# Minibinder edits against an RNase H-like domain protein

The site posed two chemical problems: a strand edge whose backbone needed hydrogen-bond partners, and a neighboring, largely nonpolar helical surface bordered by charged residues. It belonged to the reverse transcriptase/retrotransposon-derived protein RNase H-like domain-containing protein of Cnephaeus nilssonii. All structures and outcomes here came from computational prediction, not from an assay.

Target sequence: MSKSRWTLSLSRIEAILRIPMPTTKKQIREFLGVVGYCRLWIPGFAEIAKPLYSSTGGTQPLNWTKVEQRAFEELKKALISAPALALPDITKPFHLYMSEVRGIAKGVLTQTLGPWKRPVAYLSKRLDPVAAGWPACLQAVAATALLVKEADKLTLGQELALTTPHAVEALLRGAPE

Starting binder sequence: QYIIETKKQKIILTFTGPSPKPFSEEDIKKGDKVGVKGLSELLNDKSKTYDEKIVEVYELLLNQ

The two are predicted to dock like this:
């Protein structure tokens, strides 16, 4: 009996692997667009890609260092190691396990298949610069909202269980007594 | 632990980590400058319990 699977096509993976090291900001943006199409299969995509996104910003000339080179290679490595995903089943509840660290929200969206939880998608998003300046408690809530909105594209309004390590108690002036 | 009802879905929220430290009046002031309509009023509403505020903060941001 075959399992339902949602996998990246081999031809798409091979095409991305053949992309040479970028030498301009435009080429970096092009690479990010192409590999970003595959982000559901890449755990922590936003975290890995952060140095590349940062290098395209501002008005300064491109400064390609080992940090950028490592991020470029890491994204390709992640595609080679991309796990299979279960097909989303909108008739059943979803579960999102997530965290936020330093303005990057990341998580895995799962559903139960028999006794096992199977990943359906890996989600990651960077908070915009305005939210990144918020108090940590608000950043955690914003990160949650951001990933829930990304998950909506797959859950389509179905019930969502959400597990996160952060509480918003500091926002409410509540120290546990 | 918490049930959050948005326009689109029911969300069941569970926290697994320790509580963060309390924030200062400066943190509240920064929240005022955050630019989310209604957030400052909600955080300062003394008629609401702690659990009600948690639910409402998430509802506010999820419905943005």
């Amino acid at each position: 009996m075959s399992k339902s699977r949602w996998t990246l096509s081999l031809s798409r993976i091979e095409a991305i692997l053949r992309i040479p090291m970028p030498t301009t900001k435009k080429q970096i943006r092009e690479f990010l667009g192409v590999v970003g199409y595959c982000r559901l299969w890449i755990p922590g995509f936003a975290e890995i890609a952060k140095p590349l996104y940062s290098s395209t910003g501002g008005t300064q000339p491109l400064n390609w260092t080992k940090v950028e080179q490592r991020a470029f290679e890491e994204l390709k490595k992640a595609l080679i190691s991309a796990p299979a995903l279960a097909l989303p089943d909108i008739t059943k509840p979803f579960h999102l396990y997530m965290s936020e660290v330093r303005g990057i929200a990341k998580g895995v969206l799962t559903q139960t298949l028999g006794p096992w939880k199977r990943p359906v998608a890996y989600l990651s998003k960077r908070l915009d610069p305005v939210a990144a300046g918020w108090p940590a408690c608000l950043q955690a809530v914003a990160a949650t909202a951001l990933l829930v909105k990304e998950a909506d594209k797959l859950t389509l309004g179905q019930e969502l269980a959400l597990t996160t390590p952060h509480a918003v108690e500091a926002l409410l002036r509540g120290a546990p007594e | 632990q918490y049930i959050i009802e948005t326009k689109k879905q029911k969300i069941i929220l569970t926290f697994t980590g320790p509580s963060p430290k309390p924030f200062s009046e400066e943190d509240i002031k920064k929240g005022d400058k955050v630019g989310v309509k209604g957030l400052s009023e909600l955080l300062n509403d003394k008629s609401k319990t702690y659990d009600e505020k948690i639910v409402e903060v998430y509802e506010l941001l999820l419905n943005q």

The binder had 64 residues, and every residue below numbered 134 or higher belongs to the target. Initially, the binder's second strand paired with the target strand from Leu160 to Thr164, while its helices and loops covered the adjoining surface. Each mutant was made from, and compared with, the best design so far, called the reference.

1. T14S/L39K changed Thr14, whose backbone paired with target Leu162 and Thr164, and Leu39 in helix 2, which rested on Leu138. Predicted affinity fell sharply, and no reliable binding arrangement emerged. Serine can make the same backbone bonds, so placing a charge against Leu138 seemed the likelier cause, although neither edit was tested alone.

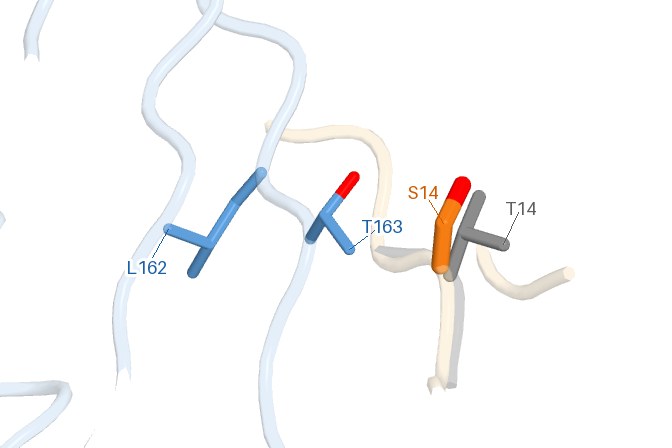
T14S beside target Leu162 and Thr163, with the old side chain gray, the new one orange and target residues blue. In every panel, a dashed line is a polar contact in that particular model; the text follows the consensus of the predictions, so the two can differ.

2. N44D/L61Y replaced Asn44 in helix 2, which had no steady target contact, and Leu61 in helix 3, which touched Val141. The calculation strongly disfavored the pair and could not place the binder with confidence. Tyrosine may have brought its hydroxyl into nonpolar surroundings, but the new aspartate could also have contributed.

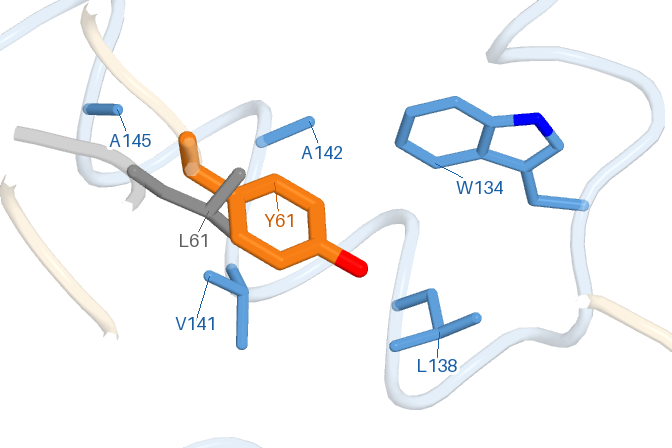
L61Y with target Trp134, Leu138, Val141, Ala142 and Ala145.

3. S19P/F23Y altered two loop residues: Ser19, without a lasting contact, and Phe23, which lay against Ala170 and Leu171. This mutant was expected to be a weaker binder. Neither new residue engaged the target steadily, and binder Tyr50 lost its hydrogen bond to Glu169, although Thr16 gained one to His166. Either the added hydroxyl or a proline-stiffened loop might have displaced the ring.

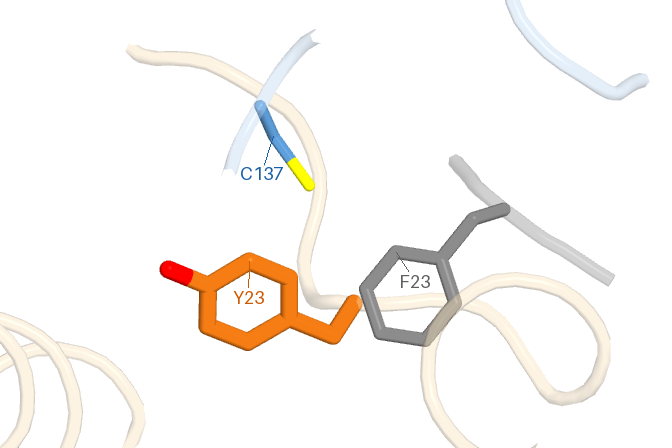
F23Y near target Cys137, with the old binder laid onto the new pose.

4. Q9F/I11F put rings at loop residue Gln9, which touched Gly157 and hydrogen-bonded to the Gln158 backbone, and strand residue Ile11, which met Val148 and Leu162. Predicted affinity stayed about level, and the reference was kept. Phe9 reached Val148, Lys149 and Asp152, while Phe11 added Thr144 and Leu160. Losses elsewhere, including the backbone bond from binder Lys10 to Leu160, may have offset the extra packing.

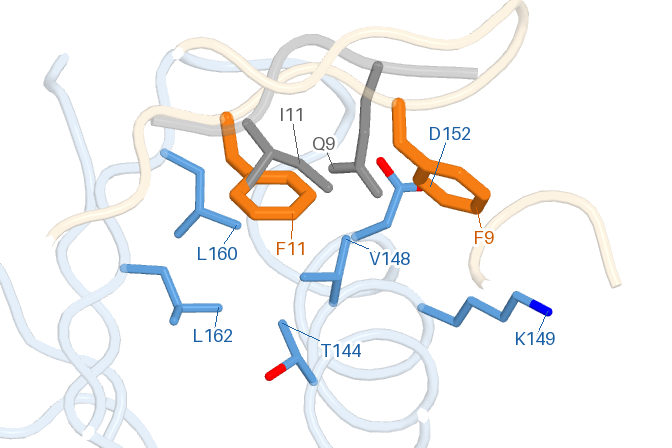
Q9F/I11F with target Thr144, Val148, Lys149, Asp152, Leu160 and Leu162, the old binder overlaid on the new pose.

5. L13I/N44F exchanged Leu13, which leaned on Leu162 from the strand, and the noncontacting Asn44. Predicted affinity fell. Ile13 still met Leu162 and Phe44 found no steady partner, but binder Ile11 lost its packing against Val148 and Leu162. Branching closer to the backbone may have disturbed the strand's fit, though an effect of Phe44 could not be excluded.

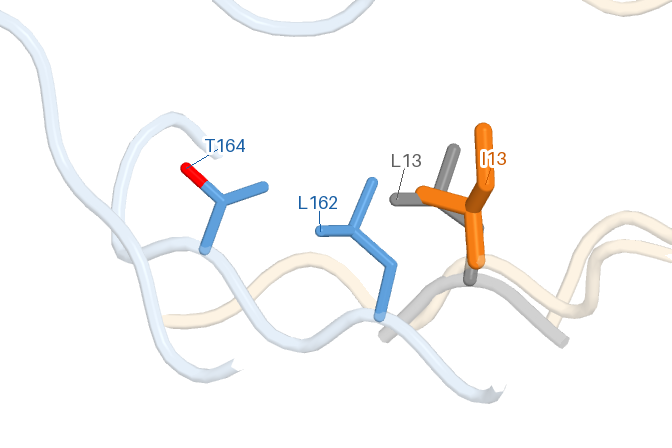
L13I beside target Leu162 and Thr164.

6. L13Y alone enlarged the same leucine next to target Leu162. The mutant was expected to be a much weaker binder, and it had no dependable modelled position on the target. The space beside the paired strands probably could not accommodate a rigid ring with a polar tip.

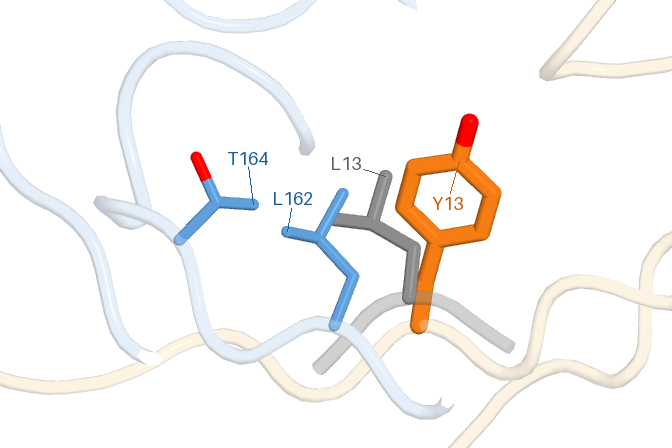
L13Y beside target Leu162 and Thr164.

7. I28Q/L62S made two nonpolar residues polar: Ile28 in helix 1, with no steady target partner, and Leu62 in helix 3, which covered Ala145 and Val148. Predicted affinity dropped steeply, leaving the complex's geometry uncertain. Serine was probably too small and polar to cover that patch, while Gln28 might also have affected the binder's own fold.

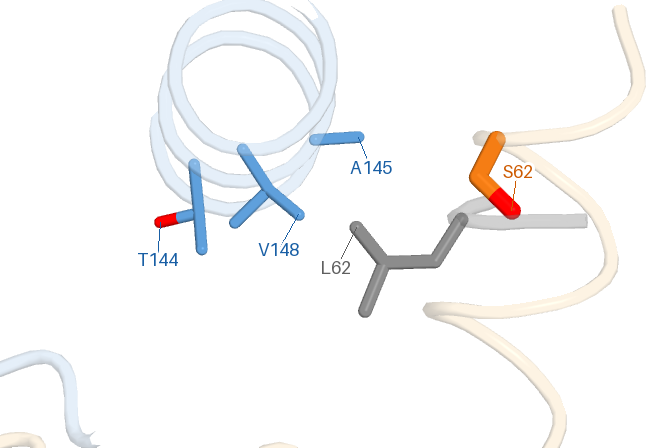
L62S with target Thr144, Ala145 and Val148.

8. K10R/G31L changed Lys10, whose backbone paired with Leu160, and Gly31 in helix 1, which only grazed Leu138. The calculation favored this mutant, and it became the reference. Arg10 kept the backbone bond and formed a salt bridge with Glu159, while Leu31 packed against Pro135 and Leu171. The charge pair, the added nonpolar burial or both apparently outweighed the loss of binder Tyr50's hydrogen bond to Glu169.

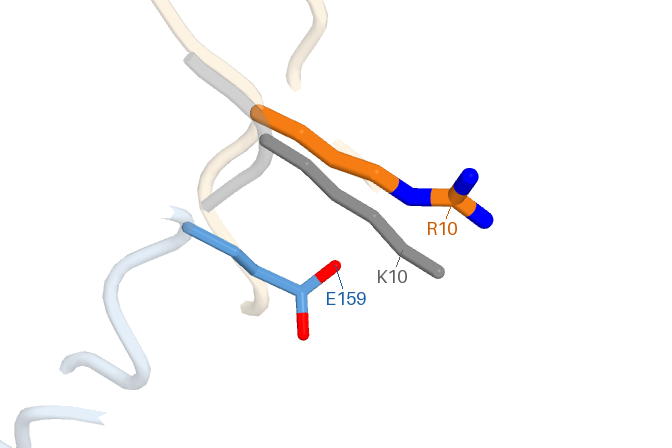
K10R beside target Glu159.

9. K8S/T16S shortened loop residue Lys8, which formed a salt bridge with Asp152, and strand residue Thr16, which touched Thr163 and paired with the Thr164 and His166 backbones. Predicted affinity rose, and both edits were carried forward. Ser16 retained the backbone bonds, Ser8 merely brushed Gly157, and the salt bridges to Asp152 and Glu159 both disappeared. The contacts did not explain the gain.

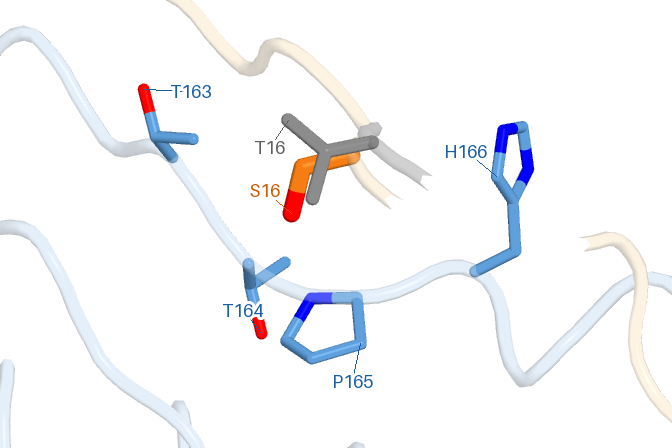
T16S with target Thr163, Thr164, Pro165 and His166.

10. P20M/Y58I replaced loop residue Pro20, which sat against His166, Ala167, Glu169 and Ala170, and Tyr58 in helix 3, which spanned Val141, Thr144 and Val168. The pair was heavily disfavored by the calculation, which gave no trustworthy complex. Losing proline's rigidity, tyrosine's broad surface or both could have been responsible.

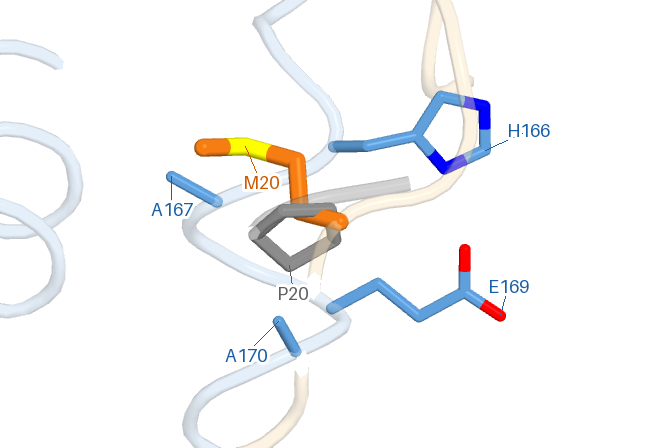
P20M with target His166, Ala167, Glu169 and Ala170.

11. L13Y was tried again on the updated reference, where Leu13 still contacted Leu162. Predicted affinity again fell sharply, and the binder could not be placed reliably. The edits accepted elsewhere had not rescued tyrosine, which suggested a local problem of fit.

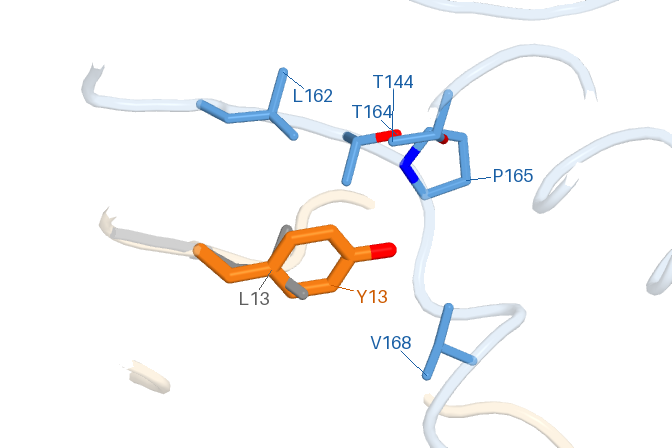
L13Y among target Thr144, Leu162, Thr164, Pro165 and Val168.

12. R10Y replaced Arg10, which lay along Glu159 and shared a backbone bond with Leu160. The result was expected to be a weaker binder. Tyr10 made only glancing contact with Leu160, and neighboring Gln9 lost its hold on Gly157 and Gln158. A flexible, positive side chain probably suited this acidic end of the target strand better than a ring.

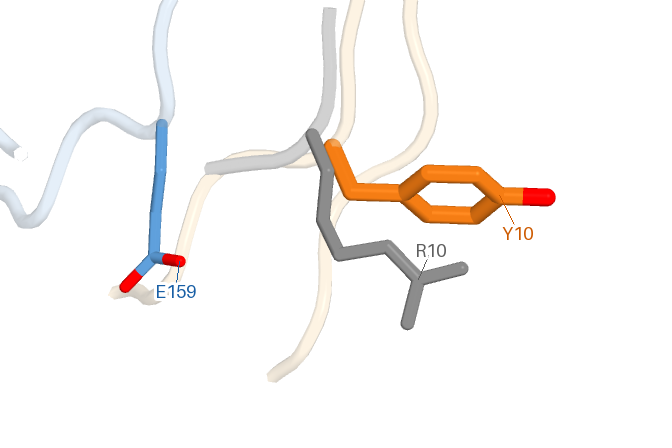
R10Y beside target Glu159.

13. R10Y/V57W combined the same replacement beside Glu159 with an edit to Val57 in helix 3, which touched Val168. Predicted affinity fell far below that of the reference, and no convincing pose was found. Because the loss exceeded that from R10Y alone, tryptophan likely added a penalty, perhaps by crowding the packed helices.

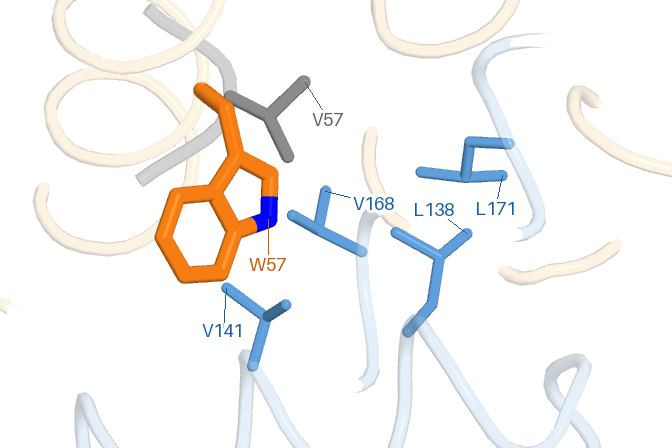
V57W with target Leu138, Val141, Val168 and Leu171, the mutant laid onto the earlier design's pose.

14. F15T removed a strand residue's ring from against Thr164 and His166. The calculation showed no clear preference, so Phe15 stayed. Thr15 both touched and hydrogen-bonded to His166, and this polar interaction may have compensated for its smaller surface.

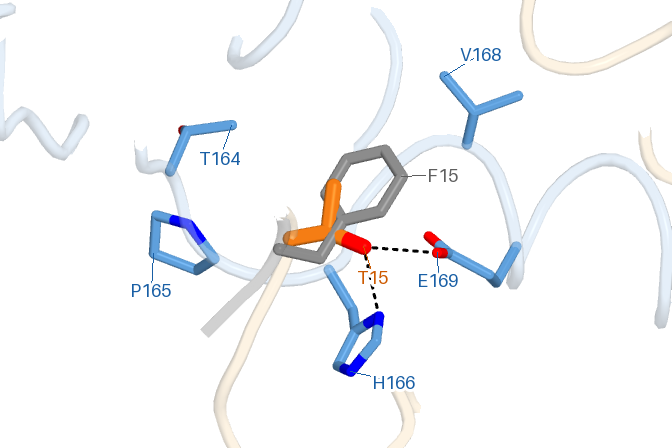
F15T with target Thr164, Pro165, His166, Val168 and Glu169.

15. P20R changed only the loop proline that contacted His166, Ala167, Glu169 and Ala170. Predicted affinity declined. Arg20 kept just Glu169, without a salt bridge, and binder Ile54 and Val57 both lost contact with Val168. Proline's compact ring seemed to fit here in a way that a long chain could not, even with an opposite charge nearby.

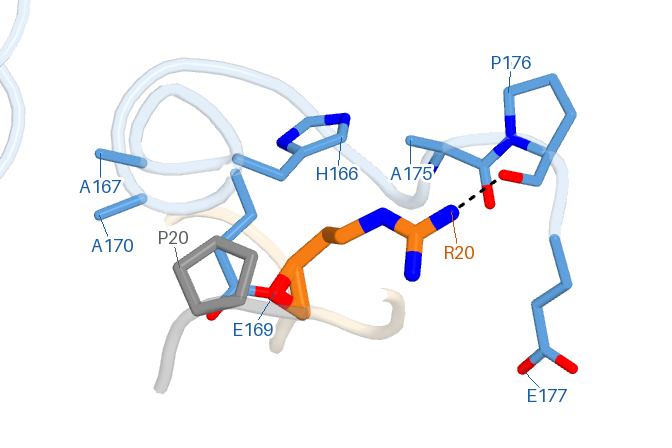
P20R with target His166, Ala167, Glu169, Ala170, Ala175, Pro176 and Glu177.

16. K30R/L61K altered Lys30 in helix 1, which rested on Pro135, and Leu61, which by then touched Trp134 and Val141. A much weaker binder was predicted. Arg30 scarcely reached Pro135, while Lys61 lay against Val141, Ala142 and Ala145. Taking a charged amine out of water and into that nonpolar patch was the likely cost, although the edits were not separated.

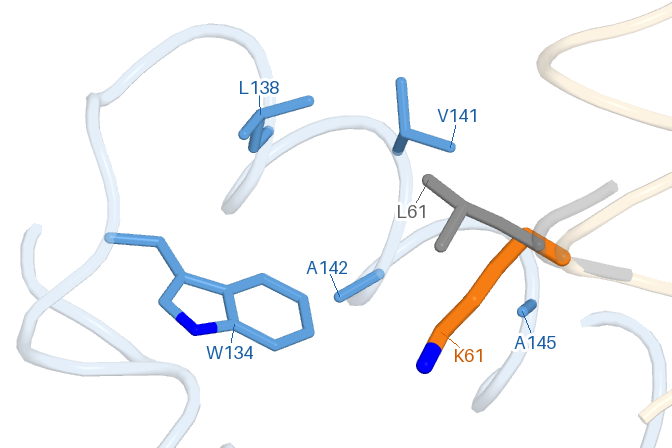
L61K with target Trp134, Leu138, Val141, Ala142 and Ala145.

17. L61F alone replaced that leucine against Trp134 and Val141. Predicted affinity rose, and the mutant became the reference. Phe61 kept both partners, added Leu138 and Ala142, and hydrogen-bonded through its backbone to Lys149. Binder Phe23 also gained a backbone bond to Ala170. The ring probably filled the patch more completely, without the hydroxyl or charge that tyrosine and lysine had brought.

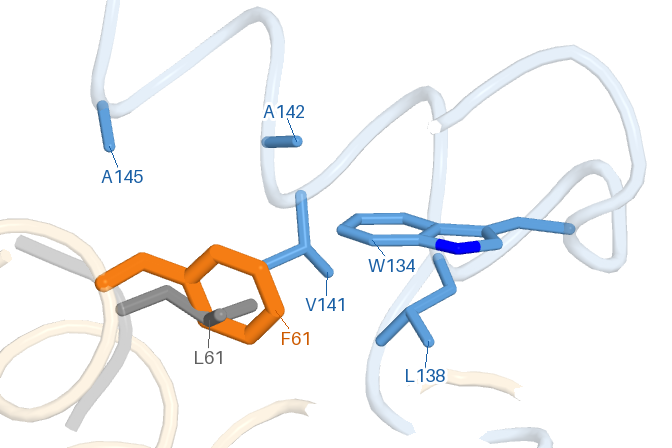
L61F with target Trp134, Leu138, Val141, Ala142 and Ala145.

18. R10F/P20A changed Arg10, still paired with the Leu160 backbone, and Pro20, still against His166, Ala167, Glu169 and Ala170. The calculation disfavored the mutant. Phe10 only skimmed Glu159 and Leu160, Ala20 hardly reached proline's former partners, and Phe23 lost its backbone bond to Ala170. Both edits may have contributed, given the earlier single edits at these positions.

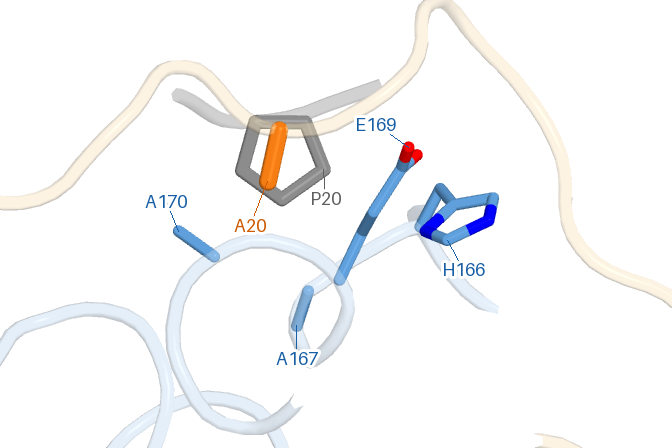
P20A with target His166, Ala167, Glu169 and Ala170.

The best design overall was mutant 17, carrying K8S/K10R/T16S/G31L/L61F. It had a confidently modelled interface and was expected to be a far stronger binder than the starting design.

Final binder sequence: QYIIETKSQRIILTFSGPSPKPFSEEDIKKLDKVGVKGLSELLNDKSKTYDEKIVEVYELFLNQ

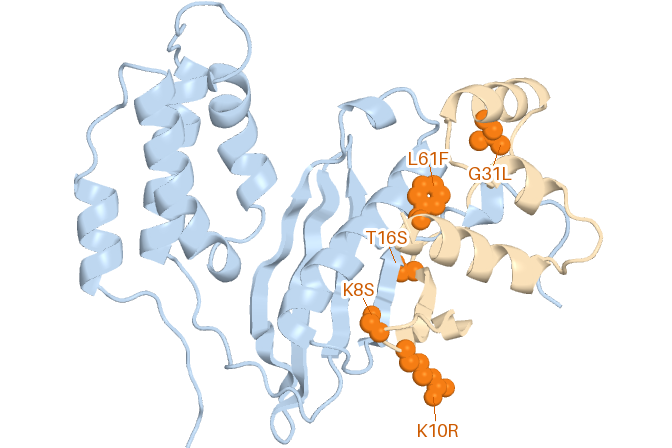
The whole final complex, with the target pale blue, the binder pale orange and side chains that differ from the start as orange spheres.

Overall, the predictions favored a binder that combined strand pairing with closely fitted nonpolar packing. Binder positions 10, 12, 14 and 16 supplied backbone bonds to target Leu160, Leu162, Thr164 and His166. Along that strand, arginine was preferred to an aromatic ring at 10, and leucine fared best at 13. Position 15 accepted phenylalanine or threonine, phenylalanines at 9 and 11 were tolerated together, and serines at 8 and 16 were favored as a pair despite lost salt bridges.

Beyond the strand, the clearest preferences were for proline at 20 and phenylalanine at 61. Phe23, Leu31, Leu39, Val57, Tyr58 and Leu62 supplied further aromatic and aliphatic packing, though the evidence for each came from paired edits. The predictions argued against tyrosine at 13 and, less directly, against tryptophan at 57 or new charged and polar groups facing target Leu138, Val141 and Ala145.